Engineer: The target is a bacterial DUF4143 domain-containing protein: MDYASAEIDLILEFHGNEKWAIEIKHSSSPKISKGFYIASADIKPHQMFVVYSGSDQFSMGNDIKAISLMGLMHKIIEMDKD

The starting nanobody, numbered sequentially along its chain, is: QVQLVESGGGLVQAGGSLRLSCAASGRIFRILAMGWFRQAPGKERESVAAIKWDGGTTHYADSVKGRFTISRDNSKNTVYLQMNSLKPEDTAVYYCAAILWFPRTGTFEALYWGQGTQVTVSS

This is the structural model for those sequences.
Amino acid sequence: MDYASAEIDLILEFHGNEKWAIEIKHSSSPKISKGFYIASADIKPHQMFVVYSGSDQFSMGNDIKAISLMGLMHKIIEMDKD
Amino acid sequence: QVQLVESGGGLVQAGGSLRLSCAASGRIFRILAMGWFRQAPGKERESVAAIKWDGGTTHYADSVKGRFTISRDNSKNTVYLQMNSLKPEDTAVYYCAAILWFPRTGTFEALYWGQGTQVTVSS
Repeated sequence: MDYASAEIDLILEFHGNEKWAIEIKHSSSPKISKGFYIASADIKPHQMFVVYSGSDQFSMGNDIKAISLMGLMHKIIEMDKD
Repeated sequence: QVQLVESGGGLVQAGGSLRLSCAASGRIFRILAMGWFRQAPGKERESVAAIKWDGGTTHYADSVKGRFTISRDNSKNTVYLQMNSLKPEDTAVYYCAAILWFPRTGTFEALYWGQGTQVTVSS
């Protein structure tokens, strides 16, 4: 594992080689770090999430979604059922 | 879907040892961190130990450091807790959990829990 993978807080790999890259922020107004962008280019995840302190799910551009922790947990459980 | 089944609990004298096992079924074991938690009567459930999916990063509660060792065998879909130098205050129901572990915040969020196994340490 190179340093690029160390810049992503959590990588999940589901059945069918579907990968999610997840960054955690302590802000209600999340920003995407440069390190997350760089590491994601190497990993090429199918989904990219920024977990933040707000309740809404919304697009941050570049196929990255802001999501609450509870929203992320719900999505993981739904993926596992398949 | 993940099912987690703990085993290895029982009654042991203070100073003794037990090894807990958690057999996992389903795909999620290979992508999540795994942890052991415990709950004594009248107390809140607390984290004991955690291990990342690749086995490279572990965490231990201060109260068990040097006495307990978490490990995992991904070929058997099993996580272990070796408990040495047991004390009466280690008496609790021990739970295996599949967790999201966020090292930068130091938090664990459990998605799945096992049924629990009783550990009783007599003086």

Analyst: All structures and binding changes here are computed predictions, not measurements.

Engineer: Consider F to W at position 102 with T to P at position 105, both in CDR3. F102 rests on target L10 and I24, while T105 grazes I24 and H26. Does predicted binding rise, fall or hold?

Analyst: It falls, and no reliable bound structure emerges. Tryptophan may be too bulky, or proline may distort the loop.

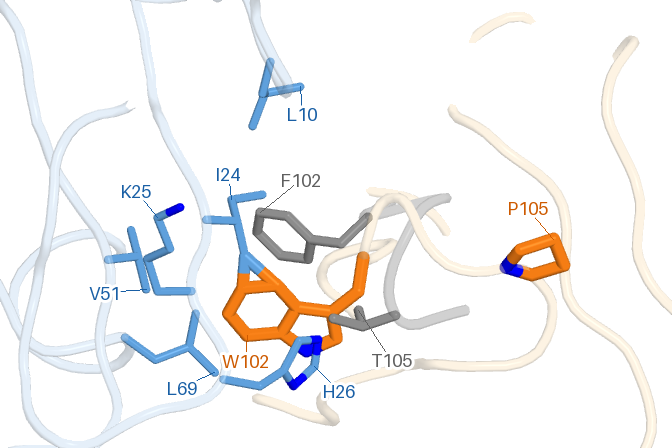
F to W at position 102 and T to P at position 105 near target L10, I24 and H26, with old side chains gray, new ones orange and target residues blue. These views use one predicted model apiece and draw its polar contacts as dashes; the text follows the consensus of the predictions, so the two can differ.

Engineer: Is F to Y at position 102 tolerated alongside R to F at position 104? R104 forms a salt bridge with target D9 and hydrogen-bonds to A6's backbone.

Analyst: No, predicted affinity drops and the placement is uncertain. Phenylalanine cannot make either bond, though the tyrosine could also be responsible.

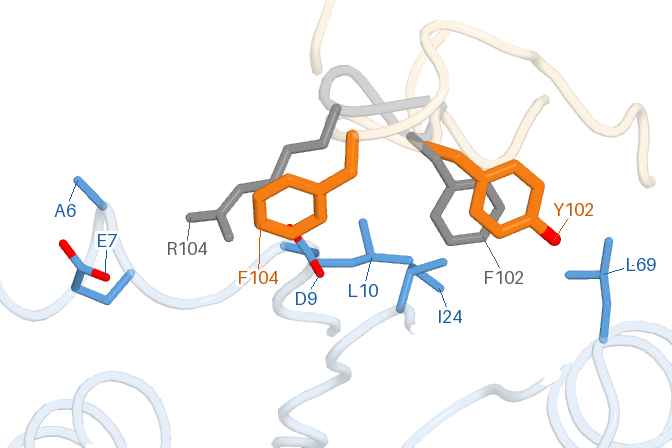
F to Y at position 102 and R to F at position 104, overlaid on the earlier pose near target A6, D9, L10 and I24.

Engineer: Y112 in CDR3 hydrogen-bonds to target D80. Is Y to K at position 112 predicted to strengthen or weaken binding?

Analyst: Neither; it stays about the same. Lysine finds no lasting partner, while binder I28 picks up target M79. The tyrosine's bond appears dispensable.

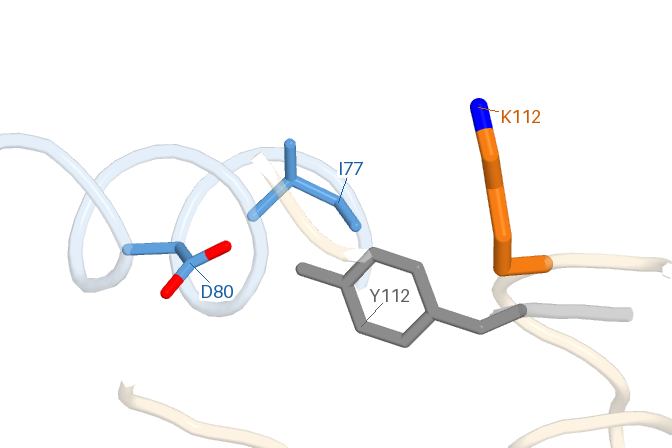
Y to K at position 112, near target I77 and D80.

Engineer: R27 in CDR1 lies against target H15. How does R to V at position 27 compare with the reference, the best design so far?

Analyst: It falls short in predicted affinity, with no dependable pose. Short, branched valine may lack the reach this contact needs.

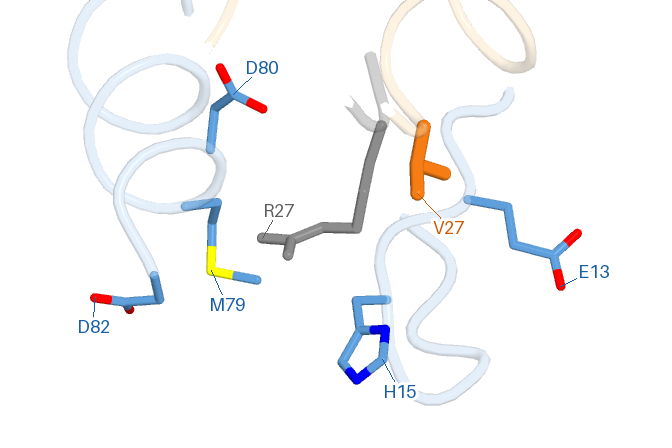
R to V at position 27, overlaid on the earlier pose near target H15 and D80.

Engineer: Take L to W at position 32 in CDR1 and L to V at position 100 in CDR3. L32 brushes target L12, and L100 sits against L10 and I76. Which way does binding move?

Analyst: Down, in the prediction, and the binder has no clear placement. Tryptophan might crowd the interface, or valine might leave a hydrophobic gap.

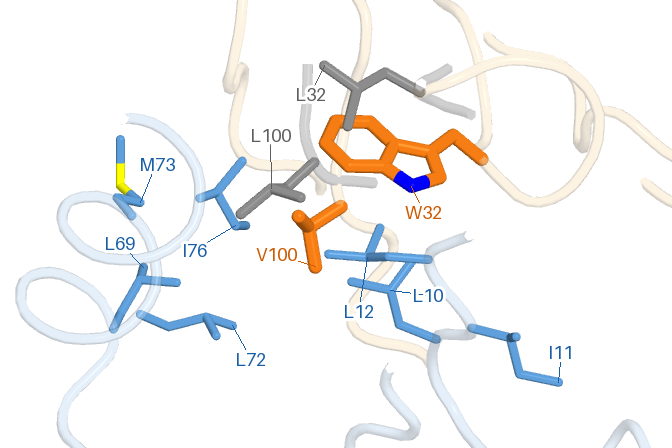
L to W at position 32 and L to V at position 100, near target L10, L12 and I76.

Engineer: Is R to W at position 104, which holds target A6 and D9, tolerated by itself?

Analyst: No, modelled affinity is lost, along with a trustworthy pose. Both aromatic replacements remove a positive charge beside an acidic residue, which suggests the charge matters.

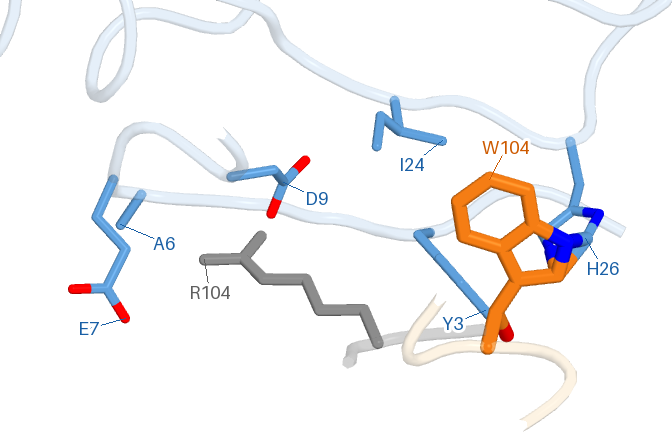
R to W at position 104, near target A6, E7 and D9.

Engineer: Does T to V at position 105 with Y to S at position 112 strengthen or weaken binding? The old residues skim target I24 and H26 and bond to D80, respectively.

Analyst: Predicted binding is roughly unchanged. Valine settles against target I24, and serine has no stable contact. New hydrogen bonds, from binder Q1's backbone to target D80 and from binder R27 to target D82's backbone, may compensate.

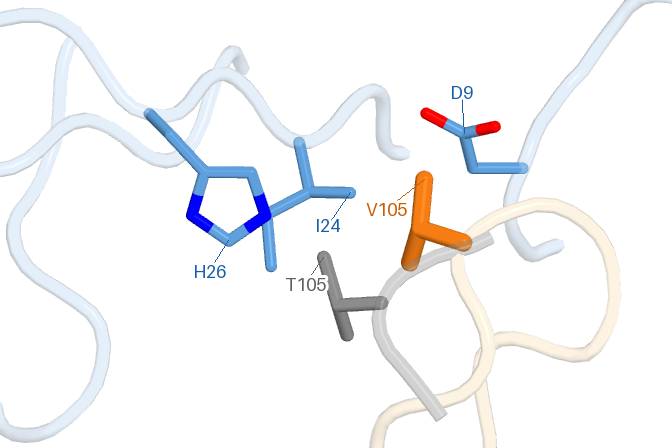
T to V at position 105, near target D9, I24 and H26.

Engineer: How does R to E at position 27, beside target H15, compare with the reference?

Analyst: It is predicted to bind less well, and its pose is unresolved. Nearby target D80 and D82 could repel glutamate, but neutral valine also loses ground, so losing arginine itself probably matters.

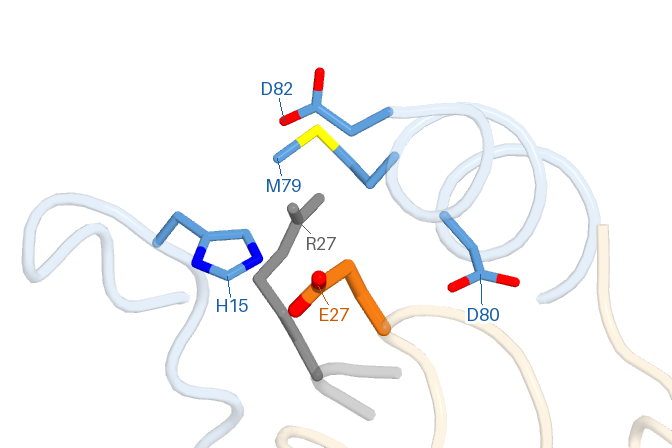
R to E at position 27, near target H15, D80 and D82.

Engineer: Consider I to S at position 31 with T to V at position 105. I31 in CDR1 leans on target E13 and F14, and T105 lightly touches I24 and H26. What happens to binding?

Analyst: Predicted binding rises sharply, making this mutant the reference. Serine touches target L12 and hydrogen-bonds to E13's backbone, valine meets I24 and H26, and binder I28 gains target F14. A small hydroxyl plausibly suits that strand's backbone, though this pair alone cannot assign credit.

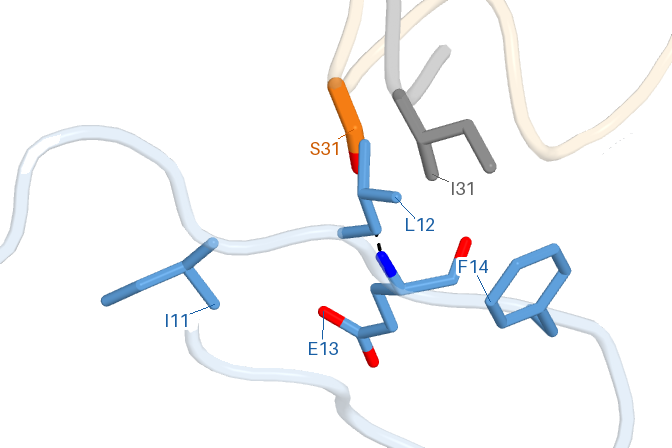
I to S at position 31, near target L12, E13 and F14.

Engineer: F102 now contacts target D9, L10, I22 and I24. Is F to D at position 102 tolerated?

Analyst: No, computed affinity drops steeply, without a credible pose. Aspartate likely fits poorly on a hydrophobic patch bordered by another acid.

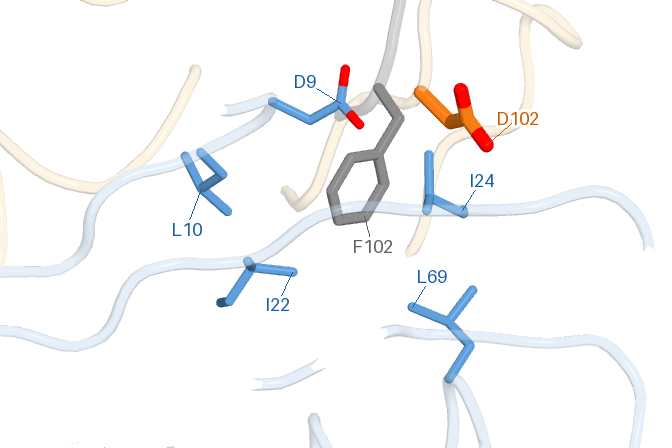
F to D at position 102, overlaid on the earlier pose near target D9, L10, I22 and I24.

Engineer: L32 grazes target L12, and L100 rests on I76. Does L to H at position 32 with L to F at position 100 strengthen or weaken binding?

Analyst: It is predicted to weaken it greatly, leaving the placement unclear. Either ring might fit badly where leucine sits.

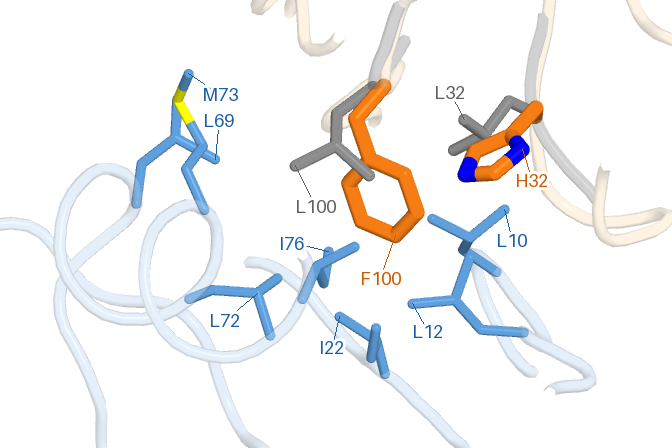
L to H at position 32 and L to F at position 100, overlaid on the earlier pose near target L12 and I76.

Engineer: How does L to Y at position 32 with Y to F at position 112 compare? The old residues brush target L12 and bond to D80, respectively.

Analyst: It falls far short in predicted affinity, with no convincing pose. Earlier mutants tolerate losing Y112's bond, so I suspect position 32, although no mutant isolates it.

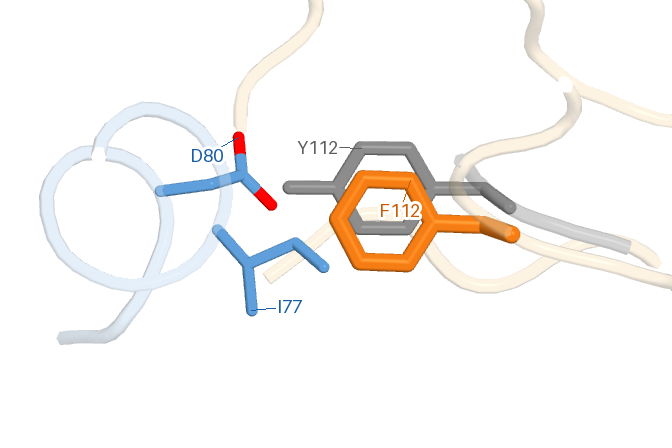
Y to F at position 112, near target I77 and D80.

Engineer: Consider S to I at position 31, keeping V105. Serine touches target L12 and bonds to E13's backbone. Does binding rise, fall or hold?

Analyst: It falls sharply in the prediction. Isoleucine contacts target L12, E13 and F14 but cannot make the side-chain hydrogen bond, and binder L111 loses target I77. This isolates serine as important to the earlier gain.

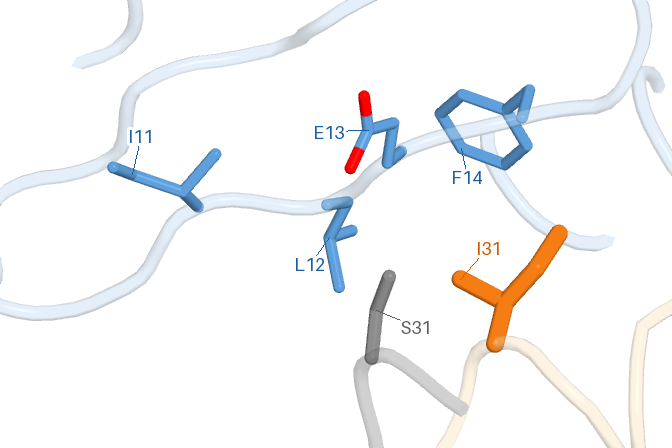
S to I at position 31, near target L12, E13 and F14.

Engineer: Is F to Y at position 102 tolerated alone, on the patch of target D9, L10, I22 and I24?

Analyst: No, the predicted loss is large and the pose unreliable. One added hydroxyl is enough, suggesting a snug, nonpolar site.

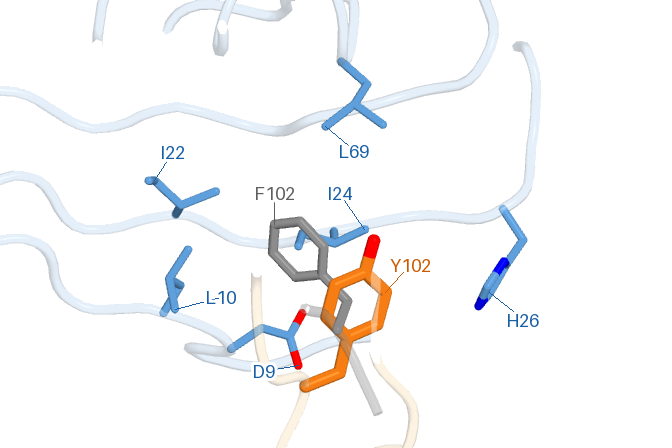
F to Y at position 102, near target L10, I22 and I24.

Engineer: Does R to K at position 27 with Y to S at position 112 strengthen or weaken binding? The old residues contact target H15 and D80, respectively.

Analyst: It is expected to weaken it. K27 forms a salt bridge with target D82, and its backbone bonds to D80, while serine finds no steady partner. Binder I28 gains a backbone bond to target D80 as binder V2 loses one. These mixed changes do not explain the decline, but positive charge at 27 may not suffice.

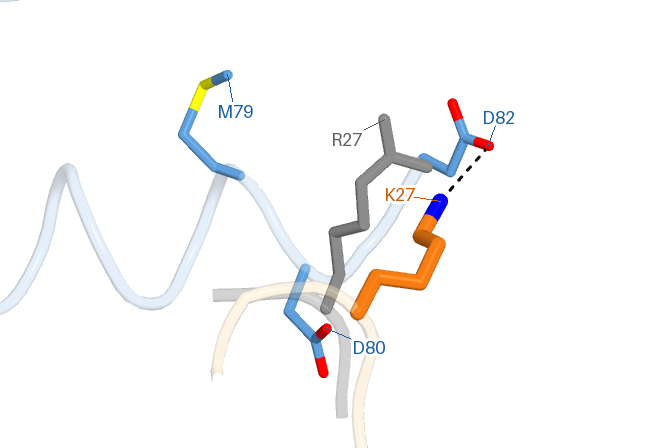
R to K at position 27, with the old binder overlaid on the new pose near target M79, D80 and D82.

Engineer: P103 in CDR3 has no persistent target contact. How does P to R at position 103 compare with the reference?

Analyst: It outperforms it in predicted affinity and becomes the reference. Arginine lies against target A6 and D9, hydrogen-bonds to A6's backbone, and pairs its own backbone with D9's. Binder L100, F102 and R104 gain contacts with target L10, L69 and D9, respectively. Replacing proline supplies a backbone NH, which may help the loop pair with the strand.

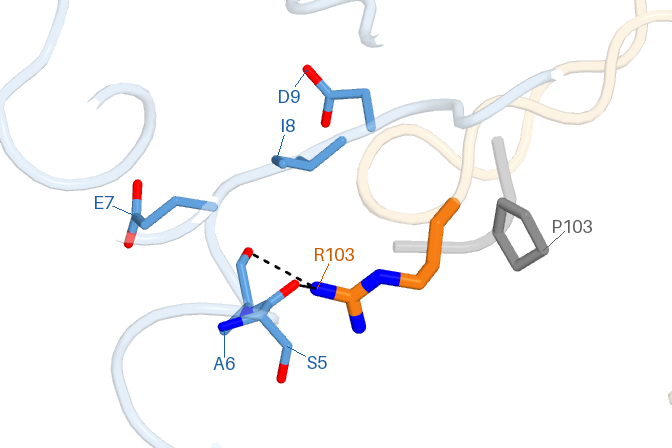
P to R at position 103, with the old binder overlaid on the new pose near target A6 and D9.

Engineer: Take W to Y at position 101 with E to Q at position 109, both in CDR3. W101 skims target D9 and L10, and E109 rests on L69. Which way does binding move?

Analyst: Predicted binding goes down. Tyrosine skims the same residues and glutamine adds target M73, but binder R103 loses its bond to target A6 and binder R104 its salt bridge with target D9. Either edit might shift the loop.

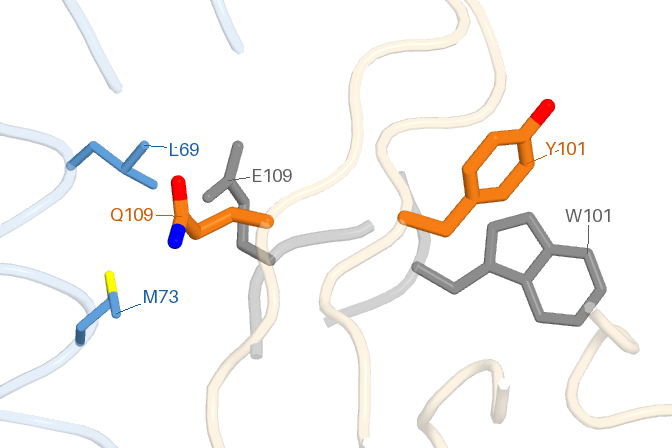
W to Y at position 101 and E to Q at position 109, near target L69 and M73.

Engineer: Is S to E at position 31 tolerated with L to I at position 111? S31 bonds to target E13's backbone and touches F14, while L111 in CDR3 lies on M73 and I76.

Analyst: No, modelled affinity drops greatly. Glutamate loses the backbone bond and brings negative charge beside target E13, while isoleucine trades target M73 for I77. Repulsion is a plausible cause, but either edit could contribute.

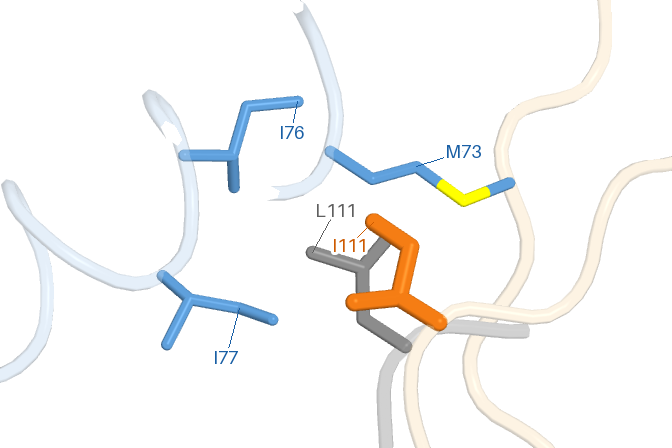
L to I at position 111, near target M73, I76 and I77.

Engineer: Which design is best overall?

Analyst: The one carrying I to S at position 31, P to R at position 103 and T to V at position 105. It is predicted to bind far better than the start, with moderate confidence in its interface: QVQLVESGGGLVQAGGSLRLSCAASGRIFRSLAMGWFRQAPGKERESVAAIKWDGGTTHYADSVKGRFTISRDNSKNTVYLQMNSLKPEDTAVYYCAAILWFRRVGTFEALYWGQGTQVTVSS

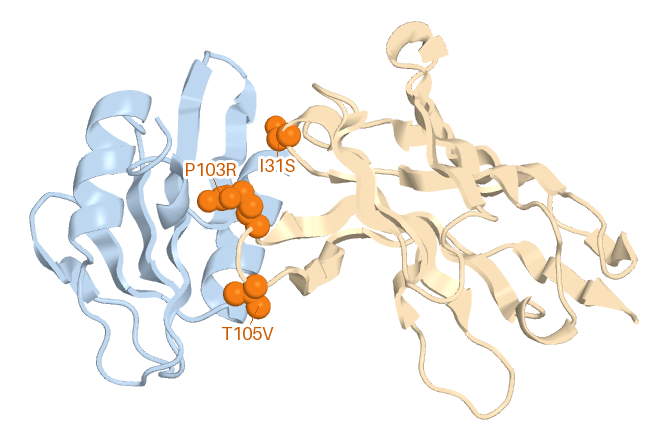
The final complex, with the target pale blue, the binder pale orange and side chains differing from the start as orange spheres.

Engineer: What does this target want from a binder?

Analyst: The predictions favor hydrophobic packing flanked by polar bonds. Binder F102 covers target L10, I24 and L69, supported by binder I28, L100 and L111 around target I76. Position 31 favors small, polar serine, bonding to target E13's backbone. Arginine suits 103, bonding to the backbone of target A6 and D9, and 104, forming salt bridges with target E7, D9 and E23. Arginine is also preferred at 27, beside target H15, M79 and D80.

Position 112 appears more forgiving, and valine's own contribution at 105 is unresolved. The predictions argue against acids at 27, 31 and 102, isoleucine at 31, tyrosine at 102 and aromatics at 104. Rings at 32 and changes at 100 also look unfavorable, though they appear only in paired edits.